Scientist: The target is a bacterial pyridine nucleotide-disulphide oxidoreductase dimerisation domain-containing protein: MLEAKGKRLGFLKSDERVVPRVTFVAPEVASVGMTADEAKKRFKKALVGRYHVASLGRAATDNGRFGLVKIVAHPTTRKVLGCHMLSEHAGEMVHEAALAIHLGATVDKVASLIHAYPTWSEAVVAAASACVLE

The starting antibody Fv, with each chain numbered sequentially and prefixed H: or L: (target residues have no prefix), is: VH: QVQLQESGPGLVKPSETLSLTCAVSGYSISLGFLWGWIRQPPGKGLEWIGSILGLERTYYNPSLKSRVTISVDTSKNQFSLKLSSVTAADTAVYYCAGGDFPPISFKNWGQGTLVTVSS VL: QSVLTQPPSVSAAPGQKVTISCSGSSSLMNGYGISWYQQLPGTAPKRLIYDNNKRASGIPDRFSGSKSGTSATLGITGLQTGDEADYYCGTLDKSYLFVFGGGTKLEIK

Predicted structure:
Amino acid sequence: MLEAKGKRLGFLKSDERVVPRVTFVAPEVASVGMTADEAKKRFKKALVGRYHVASLGRAATDNGRFGLVKIVAHPTTRKVLGCHMLSEHAGEMVHEAALAIHLGATVDKVASLIHAYPTWSEAVVAAASACVLE
Amino acid sequence: QVQLQESGPGLVKPSETLSLTCAVSGYSISLGFLWGWIRQPPGKGLEWIGSILGLERTYYNPSLKSRVTISVDTSKNQFSLKLSSVTAADTAVYYCAGGDFPPISFKNWGQGTLVTVSS
Amino acid sequence: QSVLTQPPSVSAAPGQKVTISCSGSSSLMNGYGISWYQQLPGTAPKRLIYDNNKRASGIPDRFSGSKSGTSATLGITGLQTGDEADYYCGTLDKSYLFVFGGGTKLEIK
Repeated sequence: MLEAKGKRLGFLKSDERVVPRVTFVAPEVASVGMTADEAKKRFKKALVGRYHVASLGRAATDNGRFGLVKIVAHPTTRKVLGCHMLSEHAGEMVHEAALAIHLGATVDKVASLIHAYPTWSEAVVAAASACVLE
Repeated sequence: QVQLQESGPGLVKPSETLSLTCAVSGYSISLGFLWGWIRQPPGKGLEWIGSILGLERTYYNPSLKSRVTISVDTSKNQFSLKLSSVTAADTAVYYCAGGDFPPISFKNWGQGTLVTVSS
Repeated sequence: QSVLTQPPSVSAAPGQKVTISCSGSSSLMNGYGISWYQQLPGTAPKRLIYDNNKRASGIPDRFSGSKSGTSATLGITGLQTGDEADYYCGTLDKSYLFVFGGGTKLEIK
């Protein structure tokens, strides 16, 4: 019936670069990875994308009004370095960005991902699409 | 370097409106998240007056709310404070300050300007 | 009304360590993060610490922040006479109103 394998997760380690943090206030605060200031200090410049949550279709549908999603990426490789959110559902939304960092994904890969409409997670894609060099 | 500089009259008569402008240089205010005004009466602590968040939401200290307006002029890279119906109790050093998210805190401060309310 | 409470003053000798406490309600202290500001005599405040324990750029590592429960602490080691200043904690509350503590005067003997 079941071909059980040995415990696979026993060989995996946590990626300590990518520890999401969530403060459960209203709206929630969630962060993972480098801030824009940290990235600029380390690499001189950074790609930074900002998206205001009030613009989401889901925020309008749920009457949610306020928040910000910020993505930070490497200026040359365009790899996601961090993501910082003030948003309803931020604790759920931040893990997409955490996975992007964990896998070494670029903001272009994040921006190209189709999300269900309307959802709060669309803000992550929108922020990735809005990246400019700073 | 991000720099903030307050400007406005140093002397205001009772019952009139205190009006200050904060000029931001070295950084676009559209990229910041928190822009606010803080005052400090002589010999006293810091009192938050109000802030604009994300250039779209203004929040005011409840004790001042009926008299305070904060506004932004992105074309001039400035934000402003108006405090109406002033009294001697409004005599203070007025600071503008701002920061980006994260965190939500006042990263950059102006040097402050003393406003005296006196007849 | 949200309130952050600080002792009015603390004192210590040069070279020693001092801590400054900041307390408030659970919702306030476990919200958007505690920041700490130094105000040297006759100057504007300067941010020392943000997000409870992160040093602002250019702040030496003898300044530290921590938070446990409903109390936050600013620690200063290797005290210098130039550290004589007023110190404020601050945070944003859940209604997006910013709150400063009453301030703590650090006196260096």

All structures and binding outcomes here are model predictions, not assay measurements.

Characterise the effect of H:L31S+H:R57L on binding.

Colleague: Predicted binding suffers, so the starting design remains the template. In CDR-H1, H:S31 keeps the backbone hydrogen bond to target R50 but loses leucine's packing against it. In CDR-H2, H:L57 lies against F66 as the arginine does. The lost packing may matter, but neither substitution can be blamed alone.

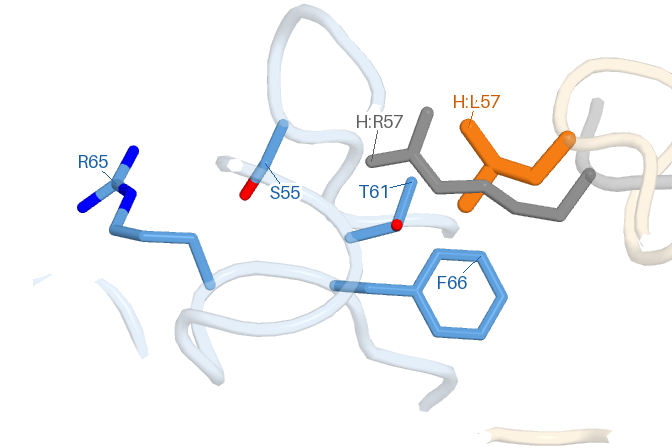
H:R57L near target R65 and F66, with the old side chain gray, the new one orange and target residues blue. These views use one predicted model apiece and draw its polar contacts as dashes; the text goes by what most predictions agree on, which may be fewer bonds.

Scientist: Is L:Y96H likely to hurt the interaction?

Colleague: No, it is predicted to help, and this mutant becomes the template. The CDR-L3 tyrosine rests against P27, F66 and L86. Histidine keeps only F66 of those, but adds a hydrogen bond to the A26 backbone. A smaller ring with a well-placed polar group seems to suit this target loop.

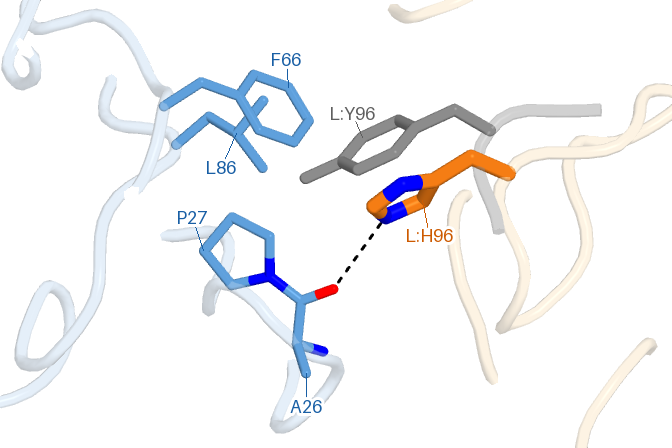
L:Y96H with target A26, P27, F66 and L86.

Scientist: True or false: H:L31N would cost some binding.

Colleague: False; modelled binding is about the same, and the template stays. In the template, H:L31 simply packs against R50. Asparagine preserves that contact and adds a backbone hydrogen bond, while H:R57 gains one to the D62 backbone. The extra bonds bring no clear advantage.

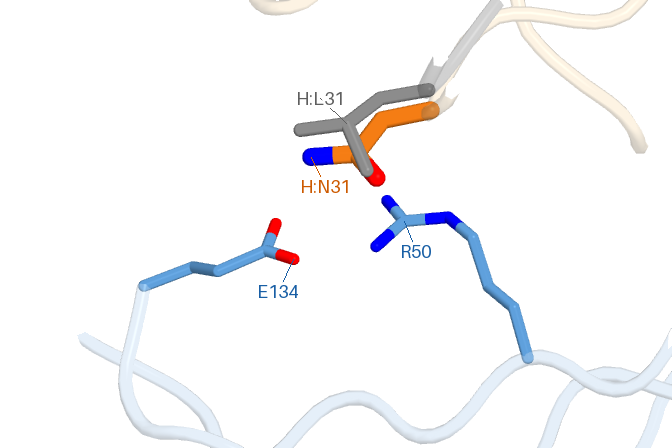
H:L31N beside target R50 and E134.

Scientist: Any binding benefit from H:E56K?

Colleague: None. It is a large predicted liability, and we keep the glutamate. H:E56 in CDR-H2 sits against F66, whereas lysine contacts A54 instead. Leaving F66 may be costly, as may putting a positive charge in the neighbourhood of target R65.

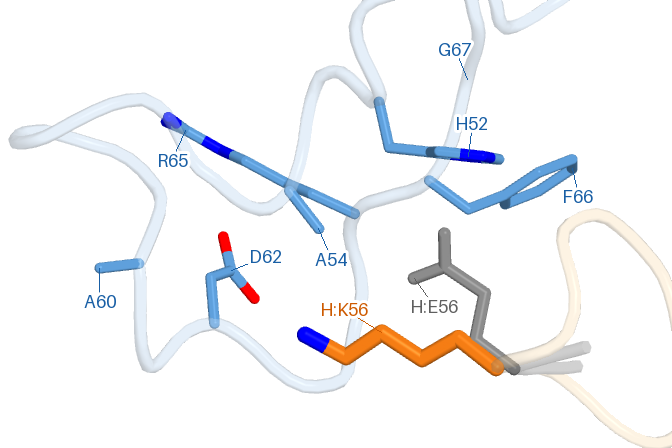
H:E56K among target H52, A54, R65 and F66.

Scientist: Does L:Y32F improve affinity?

Colleague: Yes, predicted affinity improves, making this the new template. The CDR-L1 ring still lies against V25 and V29, although removing the hydroxyl removes a hydrogen bond to the A26 backbone. With L:H96 also able to bond there, the hydroxyl may not repay the cost of shedding its water.

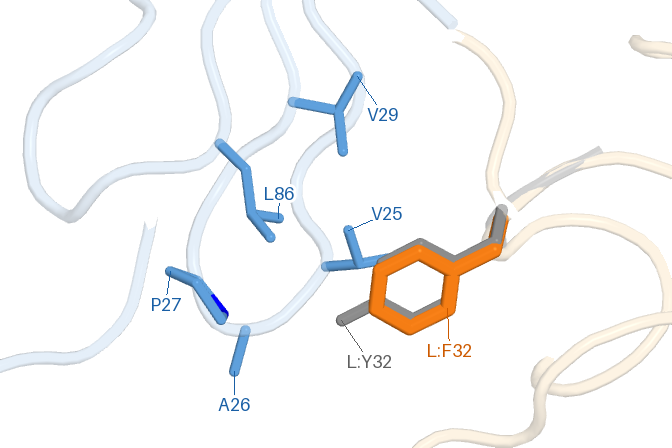
L:Y32F with target V25, A26 and V29.

Scientist: What is the effect of H:G99N+L:F32Y on binding?

Colleague: Predicted binding suffers badly, and the template is unchanged. In the template, H:G99 in CDR-H3 has no stable target contact, while L:F32 touches V25 and V29. The mutant cannot be placed reliably on the target, so contacts cannot explain the result. Restoring tyrosine undoes an earlier gain, and replacing glycine might also disturb the loop's shape.

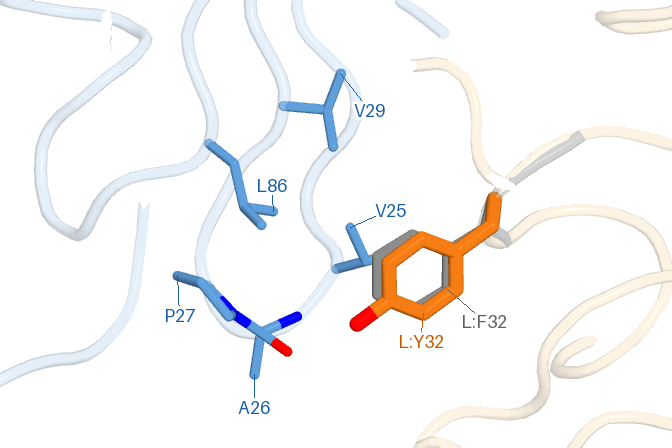
L:F32Y laid onto the template's pose, near target V25, A26 and V29.

Scientist: Would H:G54V hurt the interaction?

Colleague: No, the interaction is expected to stay about the same, so we keep the template. This CDR-H2 glycine only grazes target H52 and F66. Valine reaches L68 too, but all its contacts remain faint. Meanwhile H:F33, H:L53 and H:E56 lose their packing against F66, so the added bulk seems to rearrange contacts without improving the fit.

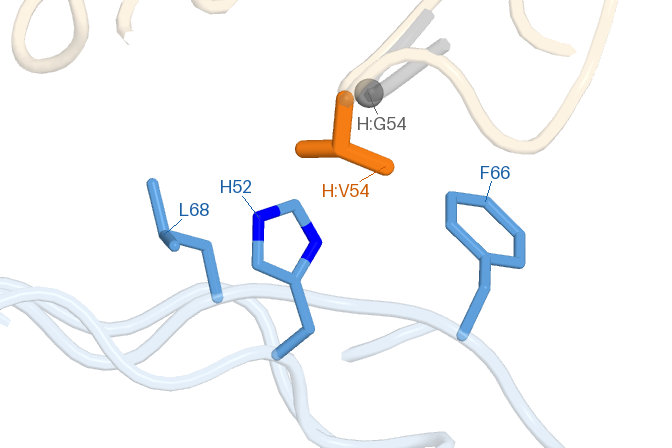
H:G54V facing target H52, F66 and L68.

Scientist: True or false: H:F33H would cost some binding.

Colleague: True, much of the predicted binding is lost, and the mutant is dropped. H:F33 in CDR-H1 nestles against F66, L68 and L86, whereas histidine merely brushes L68 and K70. The pose shifts: H:L53 leaves F66, L:F32 leaves V25, and H:D100 loses its R50 salt bridge and approaches the like-charged D37. New contacts from H:R57 to P27 and H:P102 to target S31 do not compensate. This hydrophobic patch probably suits a polar ring poorly.

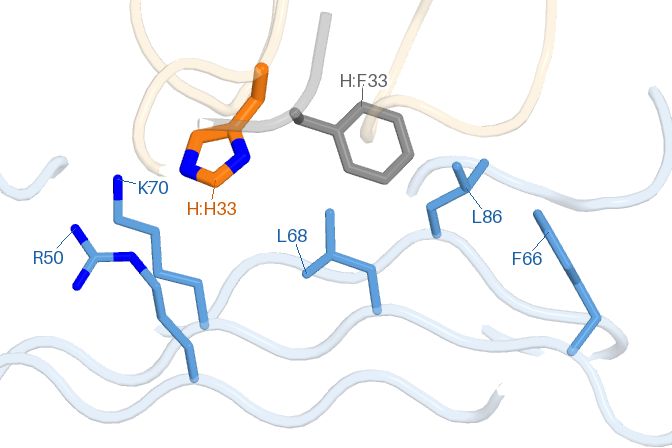
H:F33H with target F66, L68, K70 and L86.

Scientist: Any benefit from H:L31N+H:G54I?

Colleague: Yes, a predicted benefit, and both enter the template. Where glycine hardly reaches the target, H:I54 packs against target H52, F66, G67 and L68. H:N31 keeps the R50 contact and adds a backbone hydrogen bond. Elsewhere, H:E56 gains packing with target H52, H:P102 meets T35, and H:R57 bonds to the D62 backbone. In exchange, H:F33 leaves F66 and L68, and H:D100 loses its R50 salt bridge.

Since H:L31N alone is neutral on an earlier template, isoleucine filling that space is a plausible explanation, but the two may act together.

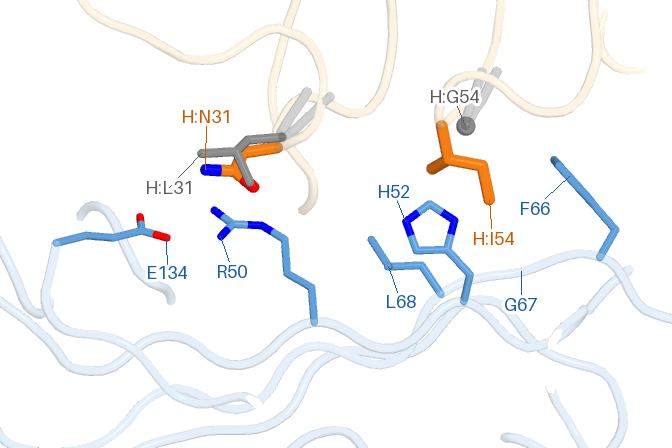
H:G54I and H:L31N with target R50, H52, F66, G67 and L68.

Scientist: Does H:N31S+H:R57K improve affinity?

Colleague: No, computed affinity drops, and the template stands. H:S31 retains both the packing and the backbone bond with R50. H:K57 still touches F66 but lacks arginine's hydrogen bond to the D62 backbone. That loss may outweigh a new hydrogen bond from H:Y27 and a restored salt bridge from H:D100, both to R50, though serine could also contribute.

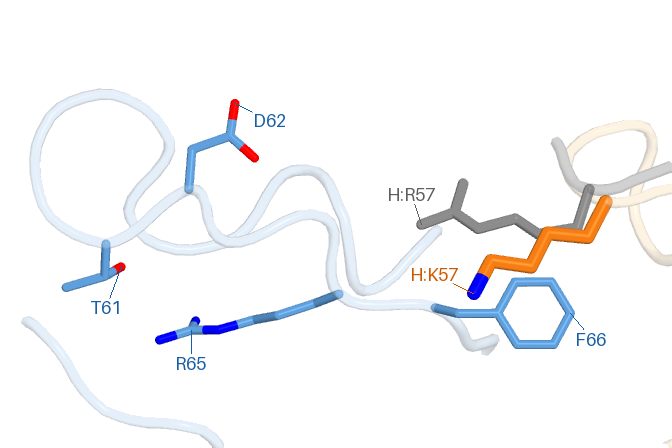
H:R57K near target D62, R65 and F66.

Scientist: Characterise the effect of H:D100W+H:K107Y.

Colleague: Modelled binding suffers, so neither is kept. These CDR-H3 residues form salt bridges, H:D100 with K70 and H:K107 with D37, although H:D100 also sits close to D37's negative charge. Tryptophan removes that repulsion, and packs against and hydrogen bonds to D37, while tyrosine makes no lasting contact. Losing both bridges probably costs more than tryptophan recovers.

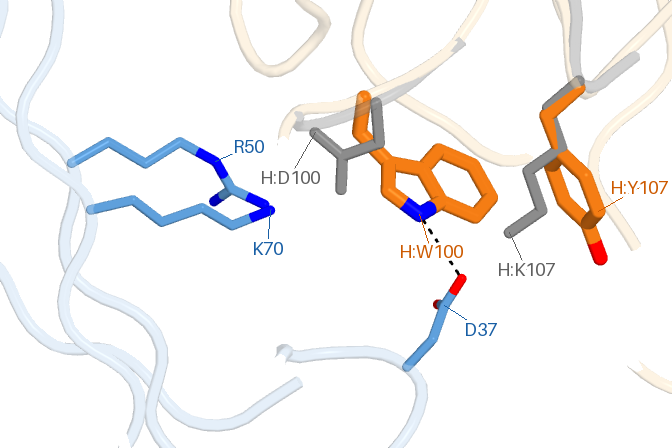
H:D100W and H:K107Y with target D37, R50 and K70.

Scientist: Is L:H96D likely to hurt the interaction?

Colleague: Yes, it is predicted to hurt severely, and histidine stays. Aspartate gives up the A26 backbone bond and the F66 packing, only skimming A26 and P27. H:E56 also loses its packing with target H52, and H:R57 its D62 bond, though L:K94 gains contact with V25. A charged carboxylate has no ring and cannot donate a hydrogen bond, which may explain the poor fit.

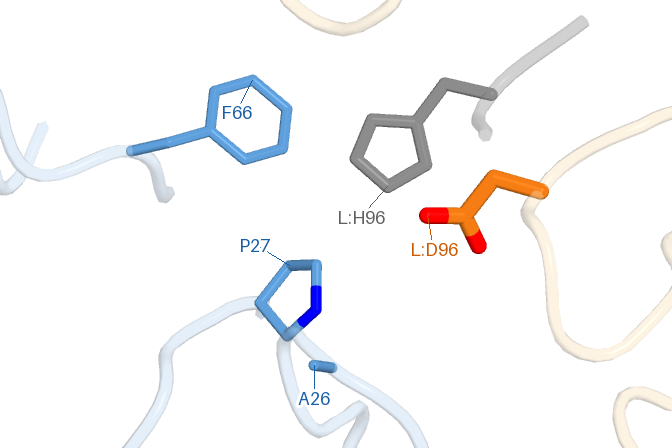
L:H96D beside target A26, P27 and F66.

Scientist: True or false: H:R57K+L:F32Y would cost some binding.

Colleague: True, predicted binding weakens, and the template holds. Lysine again keeps F66 and loses the D62 bond. Tyrosine keeps V25 and V29 and bonds to the A26 backbone, but L:H96 loses its own bond there. The two light-chain residues may compete for that backbone, although the cost cannot be assigned to either substitution.

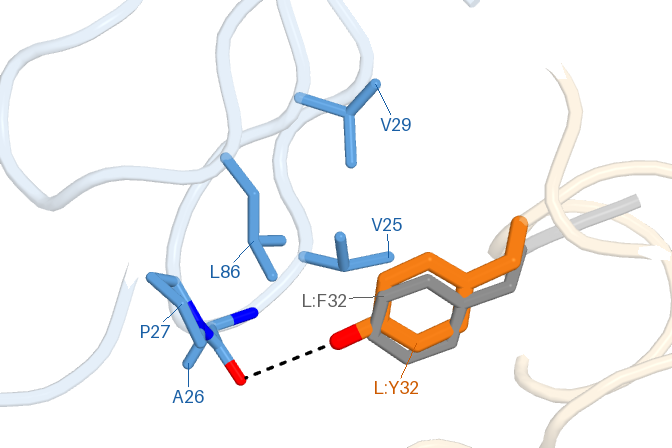
L:F32Y with target V25, A26, P27 and V29.

Scientist: Any binding benefit from H:R57L+H:D100E?

Colleague: None. The pair is a major predicted liability and is set aside. In the template, H:R57 engages D62 and F66, and H:D100 pairs with K70. The mutant has no dependable pose, so its contacts are unknown. Leucine cannot make arginine's side-chain hydrogen bonds, and the longer glutamate might misplace its charge, but these are only possible causes.

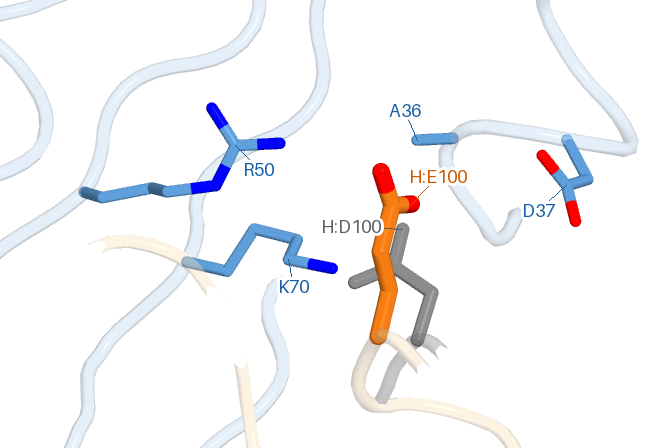
H:D100E near target D37, R50 and K70.

Scientist: Does H:F33W improve affinity?

Colleague: No, predicted affinity drops sharply, and phenylalanine stays. In this template, H:F33 rests against L86. Tryptophan instead contacts L68, K70 and M85, while H:L53 picks up L86. H:I54 loses target H52, and H:R57 loses its D62 bond. The larger ring seems to find room at the expense of CDR-H2.

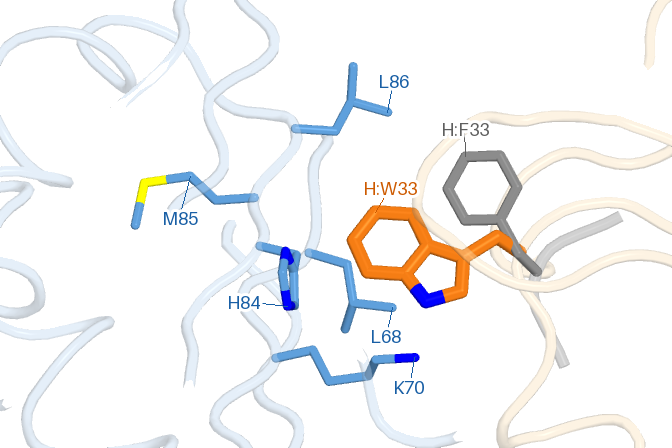
H:F33W among target L68, K70, M85 and L86.

Scientist: Which design is best overall?

Colleague: The one carrying H:L31N+H:G54I+L:Y32F+L:Y96H. It is predicted to bind far better than the start, with a confidently modelled interface. Its sequence is: VH: QVQLQESGPGLVKPSETLSLTCAVSGYSISNGFLWGWIRQPPGKGLEWIGSILILERTYYNPSLKSRVTISVDTSKNQFSLKLSSVTAADTAVYYCAGGDFPPISFKNWGQGTLVTVSS VL: QSVLTQPPSVSAAPGQKVTISCSGSSSLMNGFGISWYQQLPGTAPKRLIYDNNKRASGIPDRFSGSKSGTSATLGITGLQTGDEADYYCGTLDKSHLFVFGGGTKLEIK

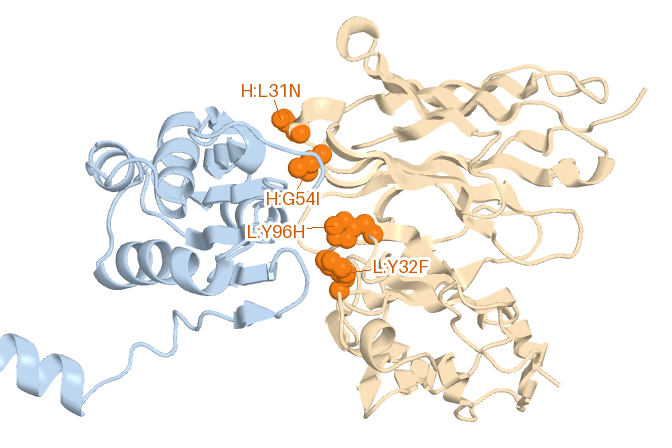
The whole final complex, with the target pale blue, the binder pale orange and side chains that differ from the start as orange spheres.

Scientist: What does this target want from a binder?

Colleague: The predictions favour well-fitted hydrophobic packing around target F66, supported by hydrogen bonds to the target's backbone. H:L53, H:I54, H:E56, H:R57 and L:H96 all contact F66. Isoleucine at H:54 is favoured together with H:N31, which engages R50, whereas valine alone adds nothing. Histidine is preferred at L:96, where it also bonds to A26, and arginine at H:57 reaches D62, though its value is inferred only from paired substitutions.

Phenylalanine is favoured at H:33, against L86, and at L:32, against V25 and V29. In CDR-H3, the salt bridges from H:D100 to K70 and H:K107 to D37 appear worth keeping. H:F101 and H:P102 pack around target H84, but alternatives there are untested.

The predictions argue most clearly against histidine or tryptophan at H:33, lysine at H:56 and aspartate at L:96. They also disfavour a hydroxyl at L:32 and suggest caution in replacing H:G99. A new contact is best judged alongside the ones it displaces.